The target was a NADAR domain-containing protein from Dothideomycetes.

Target sequence: MAPVFFWREFEPTYGFLSQWYECPFEVDGVKYWHAEQWMMMQKAKLFGDEEAIEAMKKTKEPRKHQGMGRKVKGYDGGKWDEHKSRIVEEGNYHKFTKTPAKEGLKQLLLDTGDRELVEASPFDRIWGVGFKADVAEQSRAAWGENLLGKAIMKVRDQIRKEEEEAKK

Starting minibinder: MTVEEIKDIIKNVIKNYPEDLRPLPHEIENIALAIKLQGLDEIREDGIEVAKKYGPEAVEMAKEIFEKVKEQQ

Predicted structure:
């Protein structure tokens, strides 16, 4: 029952959980290269920054999406905080149900069973826990919020219920 | 060394770098907490690896942050 620790998109085994993992999917005719692009474009949409949305469509680089997201016009932190978990949950649902089947992302997520999913980033205490994988477990008392892990666990539960219902 | 002392060092270092490379205030706090709670030597390589994605000037900034914090310990 050890947690699944993940951080960087290139890590073997669990890198597929990262927001930066390349996993092309399409929603309402718009292509997204990864969950980071979804999150940043929905942030821009939330604040009505159409120029940022159009610019974000022109690159697949998650670093550039993140940079553009930092400059979204009309940004209000309170409003973002109210919506950010829903947006990330939506993006990960699309990632794990609408990505072409070649890597089997849905099944990879379901294969994590009921294990706690933990973003082990030493530098992110909002989306992650603020500790690397090798020290995160013994540092639980000082963990950040792990909002990404929580969002993905909600998505895993939803997909599992849908798969079980489809078998009936 | 307190989290506020580490944050002050970071704020002073990043002034020498382009504004678009600078960590945001909450990122400065997260970096300071990482250093305080995990130890500078423990996270230095991870910090440099993260900075590589943003280019050589970001790597220089990260290295200077860790060097300046080490000098104050």
């Amino acid at each position: 029952m050890a947690p699944v620790f993940f951080w960087r998109e290139f890590e073997p085994t669990y890198g597929f959980l990262s927001q930066w993992y390349e996993c092309p999917f399409e929603v309402d005719g718009v292509k997204y290269w990864h969950a980071e692009q979804w999150m940043m474009m929905q942030k821009a949409k939330l604040f009505g920054d159409e120029e940022a949305i159009e610019a974000m469509k022109k690159t697949k680089e998650p670093r550039k999406h993140q940079g553009m997201g930092r400059k979204v016009k009309g940004y209000d932190g309170g409003k973002w905080d109210e919506h950010k978990s829903r947006i990330v949950e939506e993006g990960n649902y699309h990632k794990f149900t609408k990505t072409p089947a070649k890597e089997g992302l849905k099944q990879l997520l379901l294969d994590t069973g009921d294990r706690e999913l933990v973003e082990a980033s030493p530098f992110d205490r909002i989306w992650g826990v603020g500790f690397k994988a090798d020290v995160a477990e013994q540092s639980r008392a000082a963990w950040g919020e792990n909002l990404l892990g929580k969002a993905i666990m909600k998505v895993r539960d939803q997909i599992r219920k849908e798969e079980e219902e489809a078998k009936k | 060394m307190t989290v506020e002392e580490i944050k002050d060092i970071i704020k002073n270092v990043i002034k020498n770098y382009p504004e678009d490379l600078r960590p945001l205030p909450h990122e400065i706090e997260n970096i300071a907490l990482a250093i305080k709670l995990q130890g500078l030597d423990e996270i230095r390589e991870d910090g440099i690896e993260v900075a590589k994605k943003y280019g050589p000037e970001a790597v220089e900034m990260a290295k200077e942050i860790f060097e300046k914090v080490k000098e104050q310990q």

Nothing here was measured at the bench: the structures and all effects on binding were predicted by a model.

We begin with the binder mutation E29F, made on the starting design, our initial reference. E29 sat in a loop and had no lasting contact with the target. The variant was a far poorer predicted binder. The model could not place it on the target with confidence, and since the glutamate had no partner to lose, the contacts did not explain why.

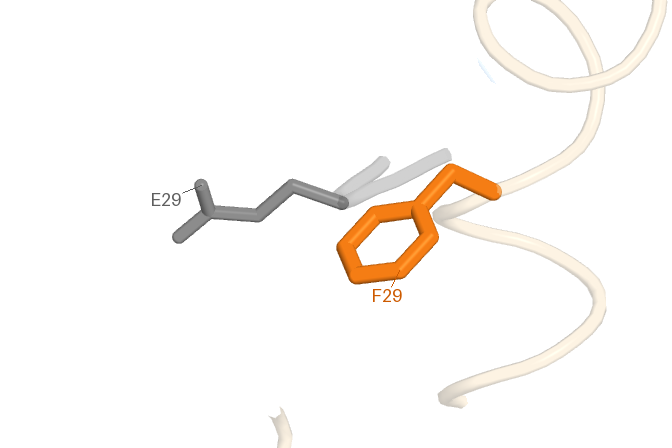
E29F laid onto the earlier design's pose, with the old side chain gray, the new one orange, and no target residue (blue in these close-ups) near enough to draw. Throughout, dashed lines are the polar contacts of just the one model drawn; some don't hold up in repeat predictions, and the text doesn't count them.

The next variant paired N30M with Q38L. N30, in the same loop, rested against target R125, while Q38, in helix 3, hydrogen-bonded to the backbone of target G130 and lay against F131. The calculation strongly disfavored the pair, and no reliable binding mode emerged. Both mutations replaced an amide with a greasy side chain, so lost hydrogen bonding was a plausible cause, though neither could be singled out.

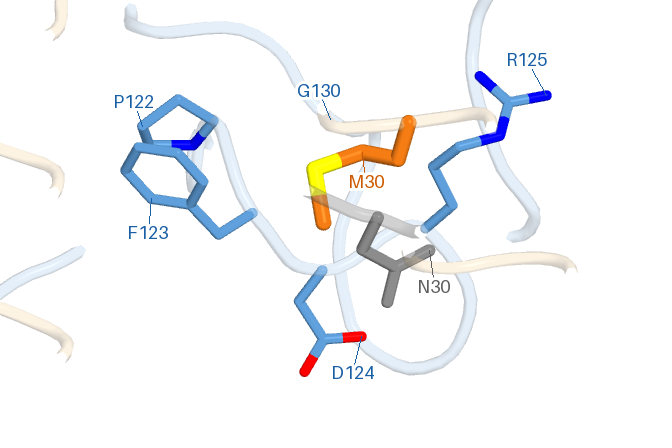
N30M with target residues P122, F123, D124, R125 and G130.

Q38L was then combined with D20Y. In helix 2, D20 only grazed target K71, whereas Q38 held its contacts with G130 and F131. This combination was predicted to impair binding severely. Again the binder's placement was uncertain. Suspicion fell on the mutation shared with the previous variant, because leucine cannot make glutamine's side-chain hydrogen bonds, but the tyrosine may have contributed.

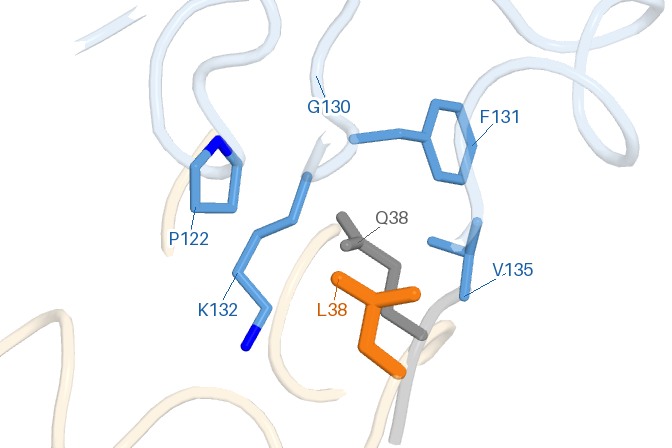
Q38L with target residues P122, G130, F131, K132 and V135.

In helix 4 came D46N and V50I. Both original residues lay against target W7 and F123, and D46 also touched K132 and formed a salt bridge with it. By the score, the variant was far inferior to the reference, and it yielded no trustworthy complex. The changes looked conservative, yet one removed the charge facing a lysine and the other added bulk beside two aromatic rings. Either could have been responsible.

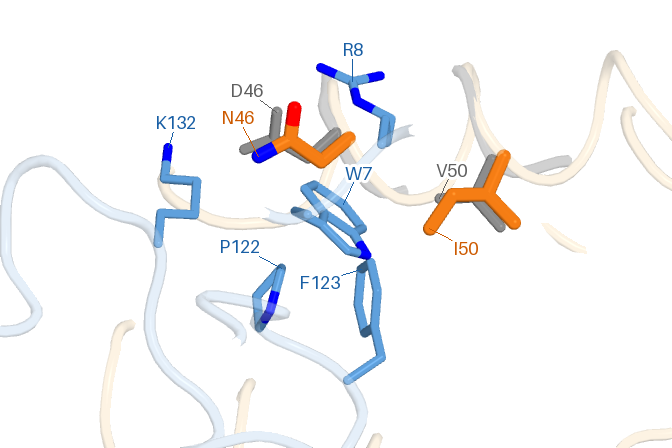
D46N and V50I with target residues W7, R8, P122, F123 and K132.

Another variant joined N30K, at the residue resting on target R125, to D46E, at the salt-bridge partner of target K132. Together they were predicted to be very harmful, leaving no dependable pose to inspect. Glutamate kept the negative charge but reached farther, so exact length may have mattered at position 46. Alternatively, the new lysine may have been unwelcome beside an arginine.

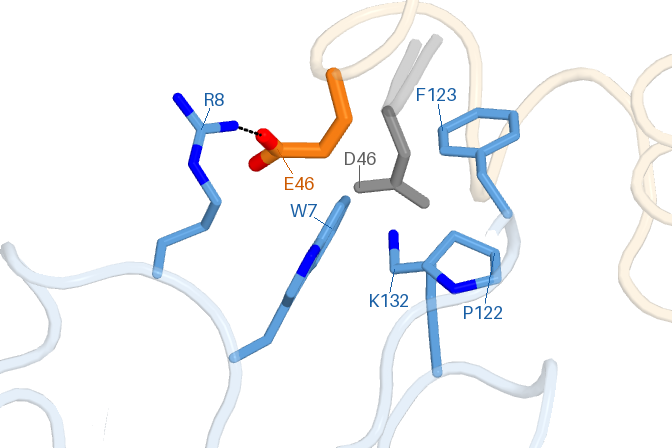
D46E with target residues W7, R8, P122, F123 and K132.

E29F returned alongside G47A and K53Y. E29 had no regular partner, and G47, in helix 4, only brushed target F123. Farther along that helix, K53 formed a salt bridge with target E9, lay against W20 and hydrogen-bonded through backbone to R63, but also sat near the like charge of R8. This variant was a better predicted binder and became the reference.

A47 now packed against target F123. Y53 hydrogen-bonded to both R8 and E9, leaned on R8 and W20, and kept the bond to R63, while F29 still had no steady partner. Probably the alanine filled a small gap and the tyrosine relieved repulsion while retaining polar contacts. The credit could not be divided, and all three mutations were carried forward, including one that had been disfavored alone.

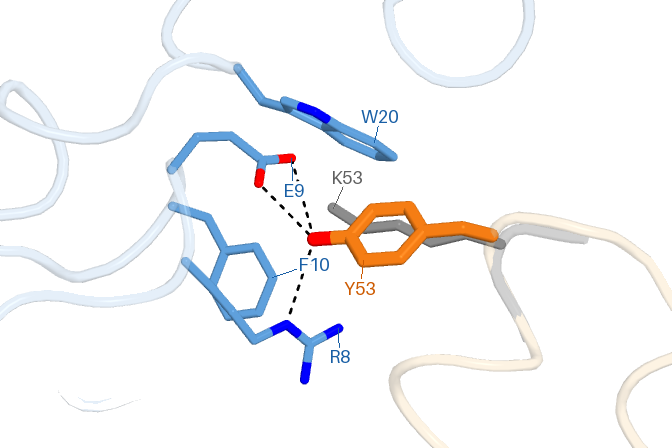
K53Y with target residues R8, E9, F10 and W20.

On this new reference, E27R reversed the charge of a helix 2 residue that formed a salt bridge with target R70. The calculation disfavored it. R27 hydrogen-bonded to the backbone of target F123 instead, which apparently did not make up for losing the ion pair.

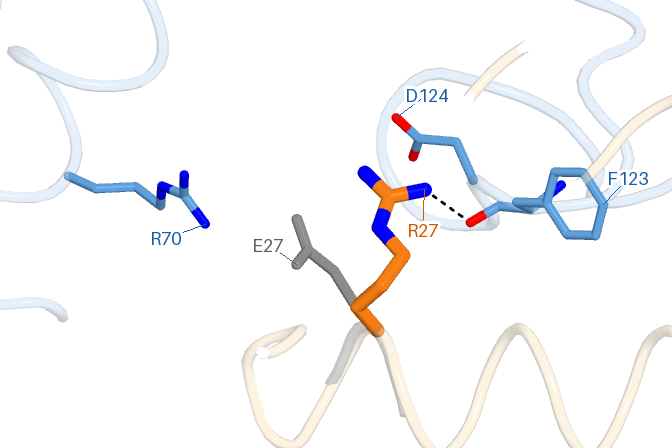
E27R with target residues R70, F123 and D124.

R22L, L24I and N30K were tried together. In helix 2, R22 skimmed target R70 and L24 packed against it. N30, in the current reference, hydrogen-bonded to the backbone of target F123 as well as resting on R125. The result was a much poorer predicted binder.

L22 and I24 made only glancing contact with R70, and K30 formed a salt bridge with target D124. Elsewhere, binder Q38 gained contacts with target P122, but binder L37 came away from F131. The lost packing and backbone bond may have outweighed these gains, so a new salt bridge was no guarantee of progress.

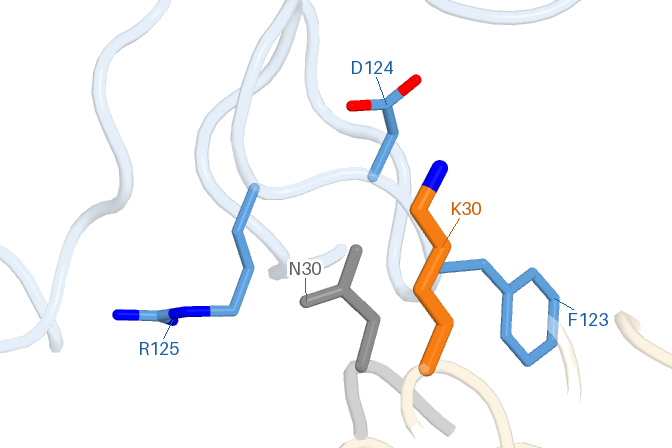
N30K with target residues F123, D124 and R125.

Next, E27A was paired with L33M. E27 supplied the salt bridge to target R70, and L33, in helix 3, lay along target R125. The pair was predicted to impair binding. M33 still packed against R125, whereas A27 had no consistent contact, making the missing salt bridge the likelier cause.

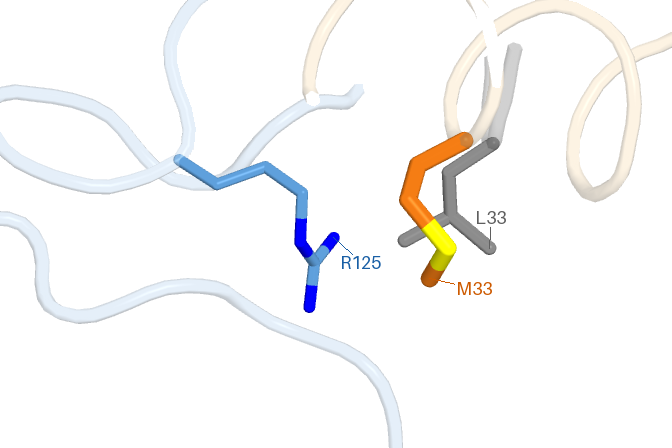
L33M with target residue R125.

E27K, on its own, put a lysine in place of the glutamate facing target R70. This was predicted to be highly harmful. K27 made only faint contact with target F123 and D124. Arginine, alanine and lysine had each given up the salt bridge, suggesting that this position needed its negative charge. Lysine may have fared worse than arginine because it found no substitute hydrogen bond.

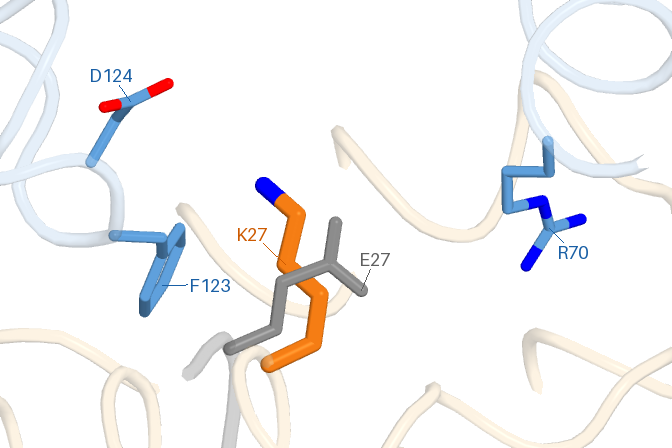
E27K with target residues R70, F123 and D124.

Back in the loop, N30D changed the amide that touched target R125 and bonded to the backbone of F123. The mutation was predicted to improve binding, and it was kept in the reference. D30 still rested on R125 and now hydrogen-bonded to that residue's backbone instead. A short acid probably suited the arginine's neighborhood, even though it lay near the like charge of target D124, and binder E42 lost a backbone hydrogen bond to target K132.

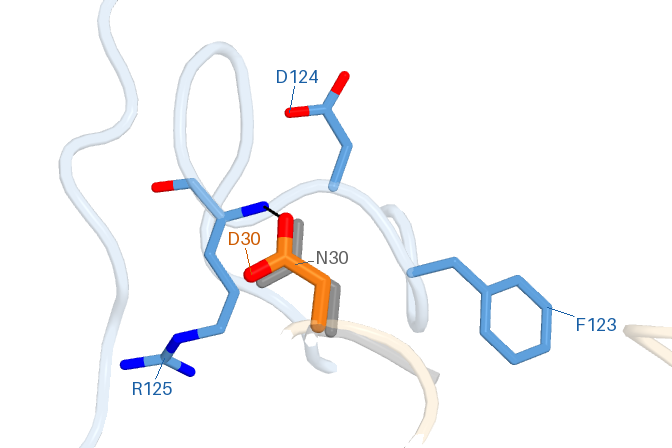
N30D with target residues F123, D124 and R125.

E27R was then combined with V50E, changing the partner of target R70 and the valine seated on target W7 and F123. The calculation disfavored this variant by a wide margin.

Both new residues found salt bridges, R27 with target D124 and E50 with target R8, and R27 also packed on and bonded to F123. However, the R70 bridge and the valine's packing were gone, binder I43 left F123, and binder Y53 lost its hold on R8. Besides the known cost of E27R, a charge at position 50 probably disrupted the hydrophobic center of the interface.

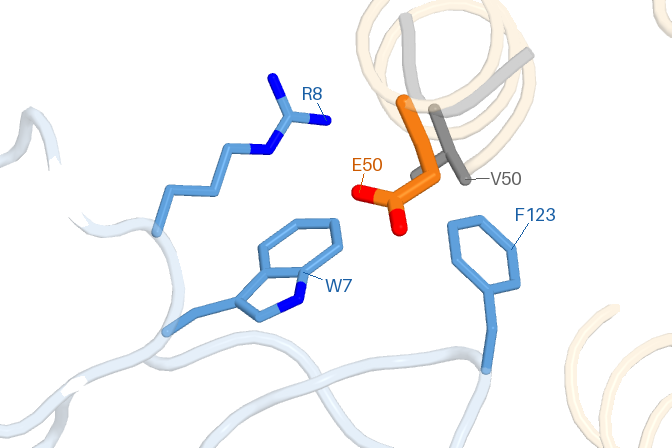
V50E with target residues W7, R8 and F123.

Q38L came back with Y54F. Q38 bonded to the backbone of target G130 and touched F131, while Y54, in helix 4, lay against target R63 and hydrogen-bonded to Q66. The variant was far inferior by the score. L38 still packed on F131, and F54 on R63 and now W20, but both hydrogen bonds vanished and binder L37 slipped off F131. Greasy contact seemed a poor substitute for those polar anchors, although neither mutation was tested alone.

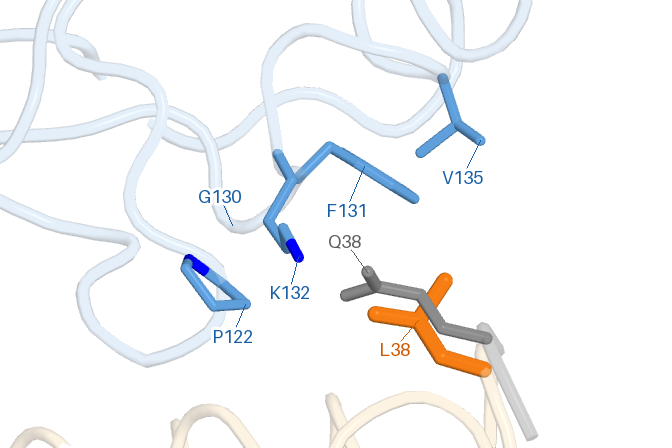
Q38L with target residues P122, G130, F131, K132 and V135.

Y54F was also tried with A34Y and E49K. A34, in helix 3, lightly touched target P122 and F123, and E49, in helix 4, grazed target R8. Y54 had its contacts with R63 and Q66. The three together were predicted to impair binding greatly, and the model settled on no credible arrangement. Crowding by the new tyrosine, repulsion between the lysine and R8, and loss of the bond to Q66 were all possible reasons.

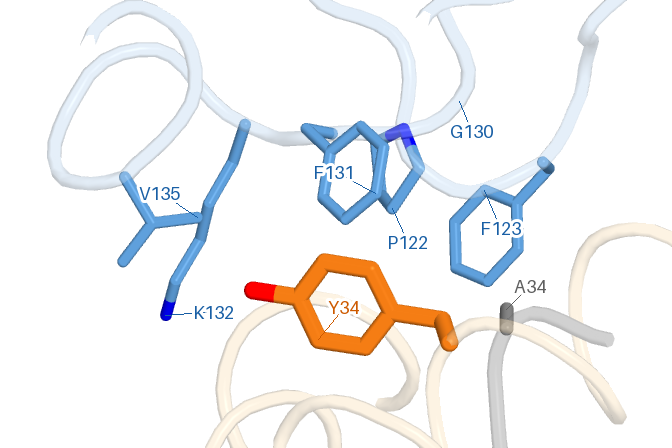
A34Y with target residues P122, F123, G130, F131, K132 and V135.

P23D replaced a helix 2 proline that had no persistent target contact. It was predicted to be harmless but no real help, so the reference stayed. D23 packed against target R70 and formed a salt bridge with it, and binder I28 and F29 also gained packing. Meanwhile, binder H26 left target I126, and binder D30 lost its bond to the R125 backbone. The gains and losses may simply have cancelled.

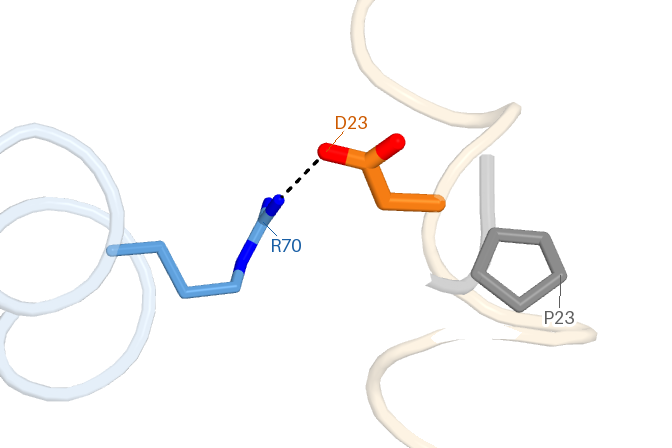
P23D with target residue R70.

K11R and D20E each preserved a charge. K11, in helix 1, had no steady contact with the target, and D20 only brushed target K71. The calculation favored the pair, and both were carried forward. Neither new residue made a lasting contact, so the interface offered no explanation. An effect on the binder's own helices was conceivable, but unproven.

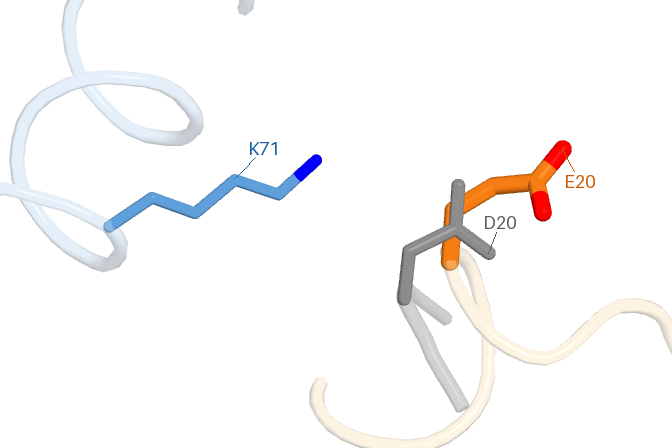
D20E with target residue K71.

That variant was the best overall, carrying K11R, D20E, E29F, N30D, G47A and K53Y. It was a far better predicted binder than the starting design, with a confidently modelled interface. In this model, F29 did pack on target F123, and D30 bonded to F123 backbone to backbone, a reminder that loop contacts shifted between predictions.

Final minibinder: MTVEEIKDIIRNVIKNYPEELRPLPHEIFDIALAIKLQGLDEIREDAIEVAKYYGPEAVEMAKEIFEKVKEQQ

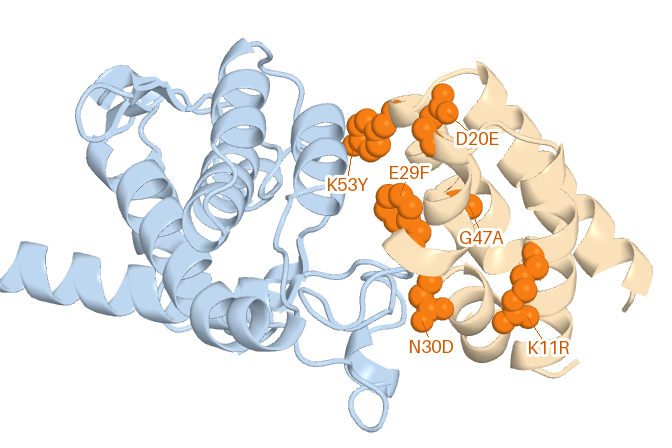
The whole final complex, with the target pale blue, the binder pale orange and side chains that differ from the start as orange spheres.

So what did this target want? The predictions favored a hydrophobic center around target F123, built from binder F29, I31, A34, I43, A47 and V50, with small side chains at 34 and 47 and valine also reaching W7. Binder leucines 33 and 37 covered target R125 and F131.

Around that center, they favored an acid at binder position 27 for target R70, aspartate at 46 for K132, and aspartate at 30 near R125. They also favored glutamine at 38, bonding to the target backbone at P122, G130 and K132, and tyrosines at 53 and 54, combining ring packing with hydrogen bonds to target R8, E9 and Q66.

The clearest thing to avoid was a positive charge at binder position 27. With less certainty, since these changes came in combinations, the predictions also argued against lysine at 30, bulk at 34, altering D46 or V50, and stripping the hydrogen-bonding groups from Q38 or Y54.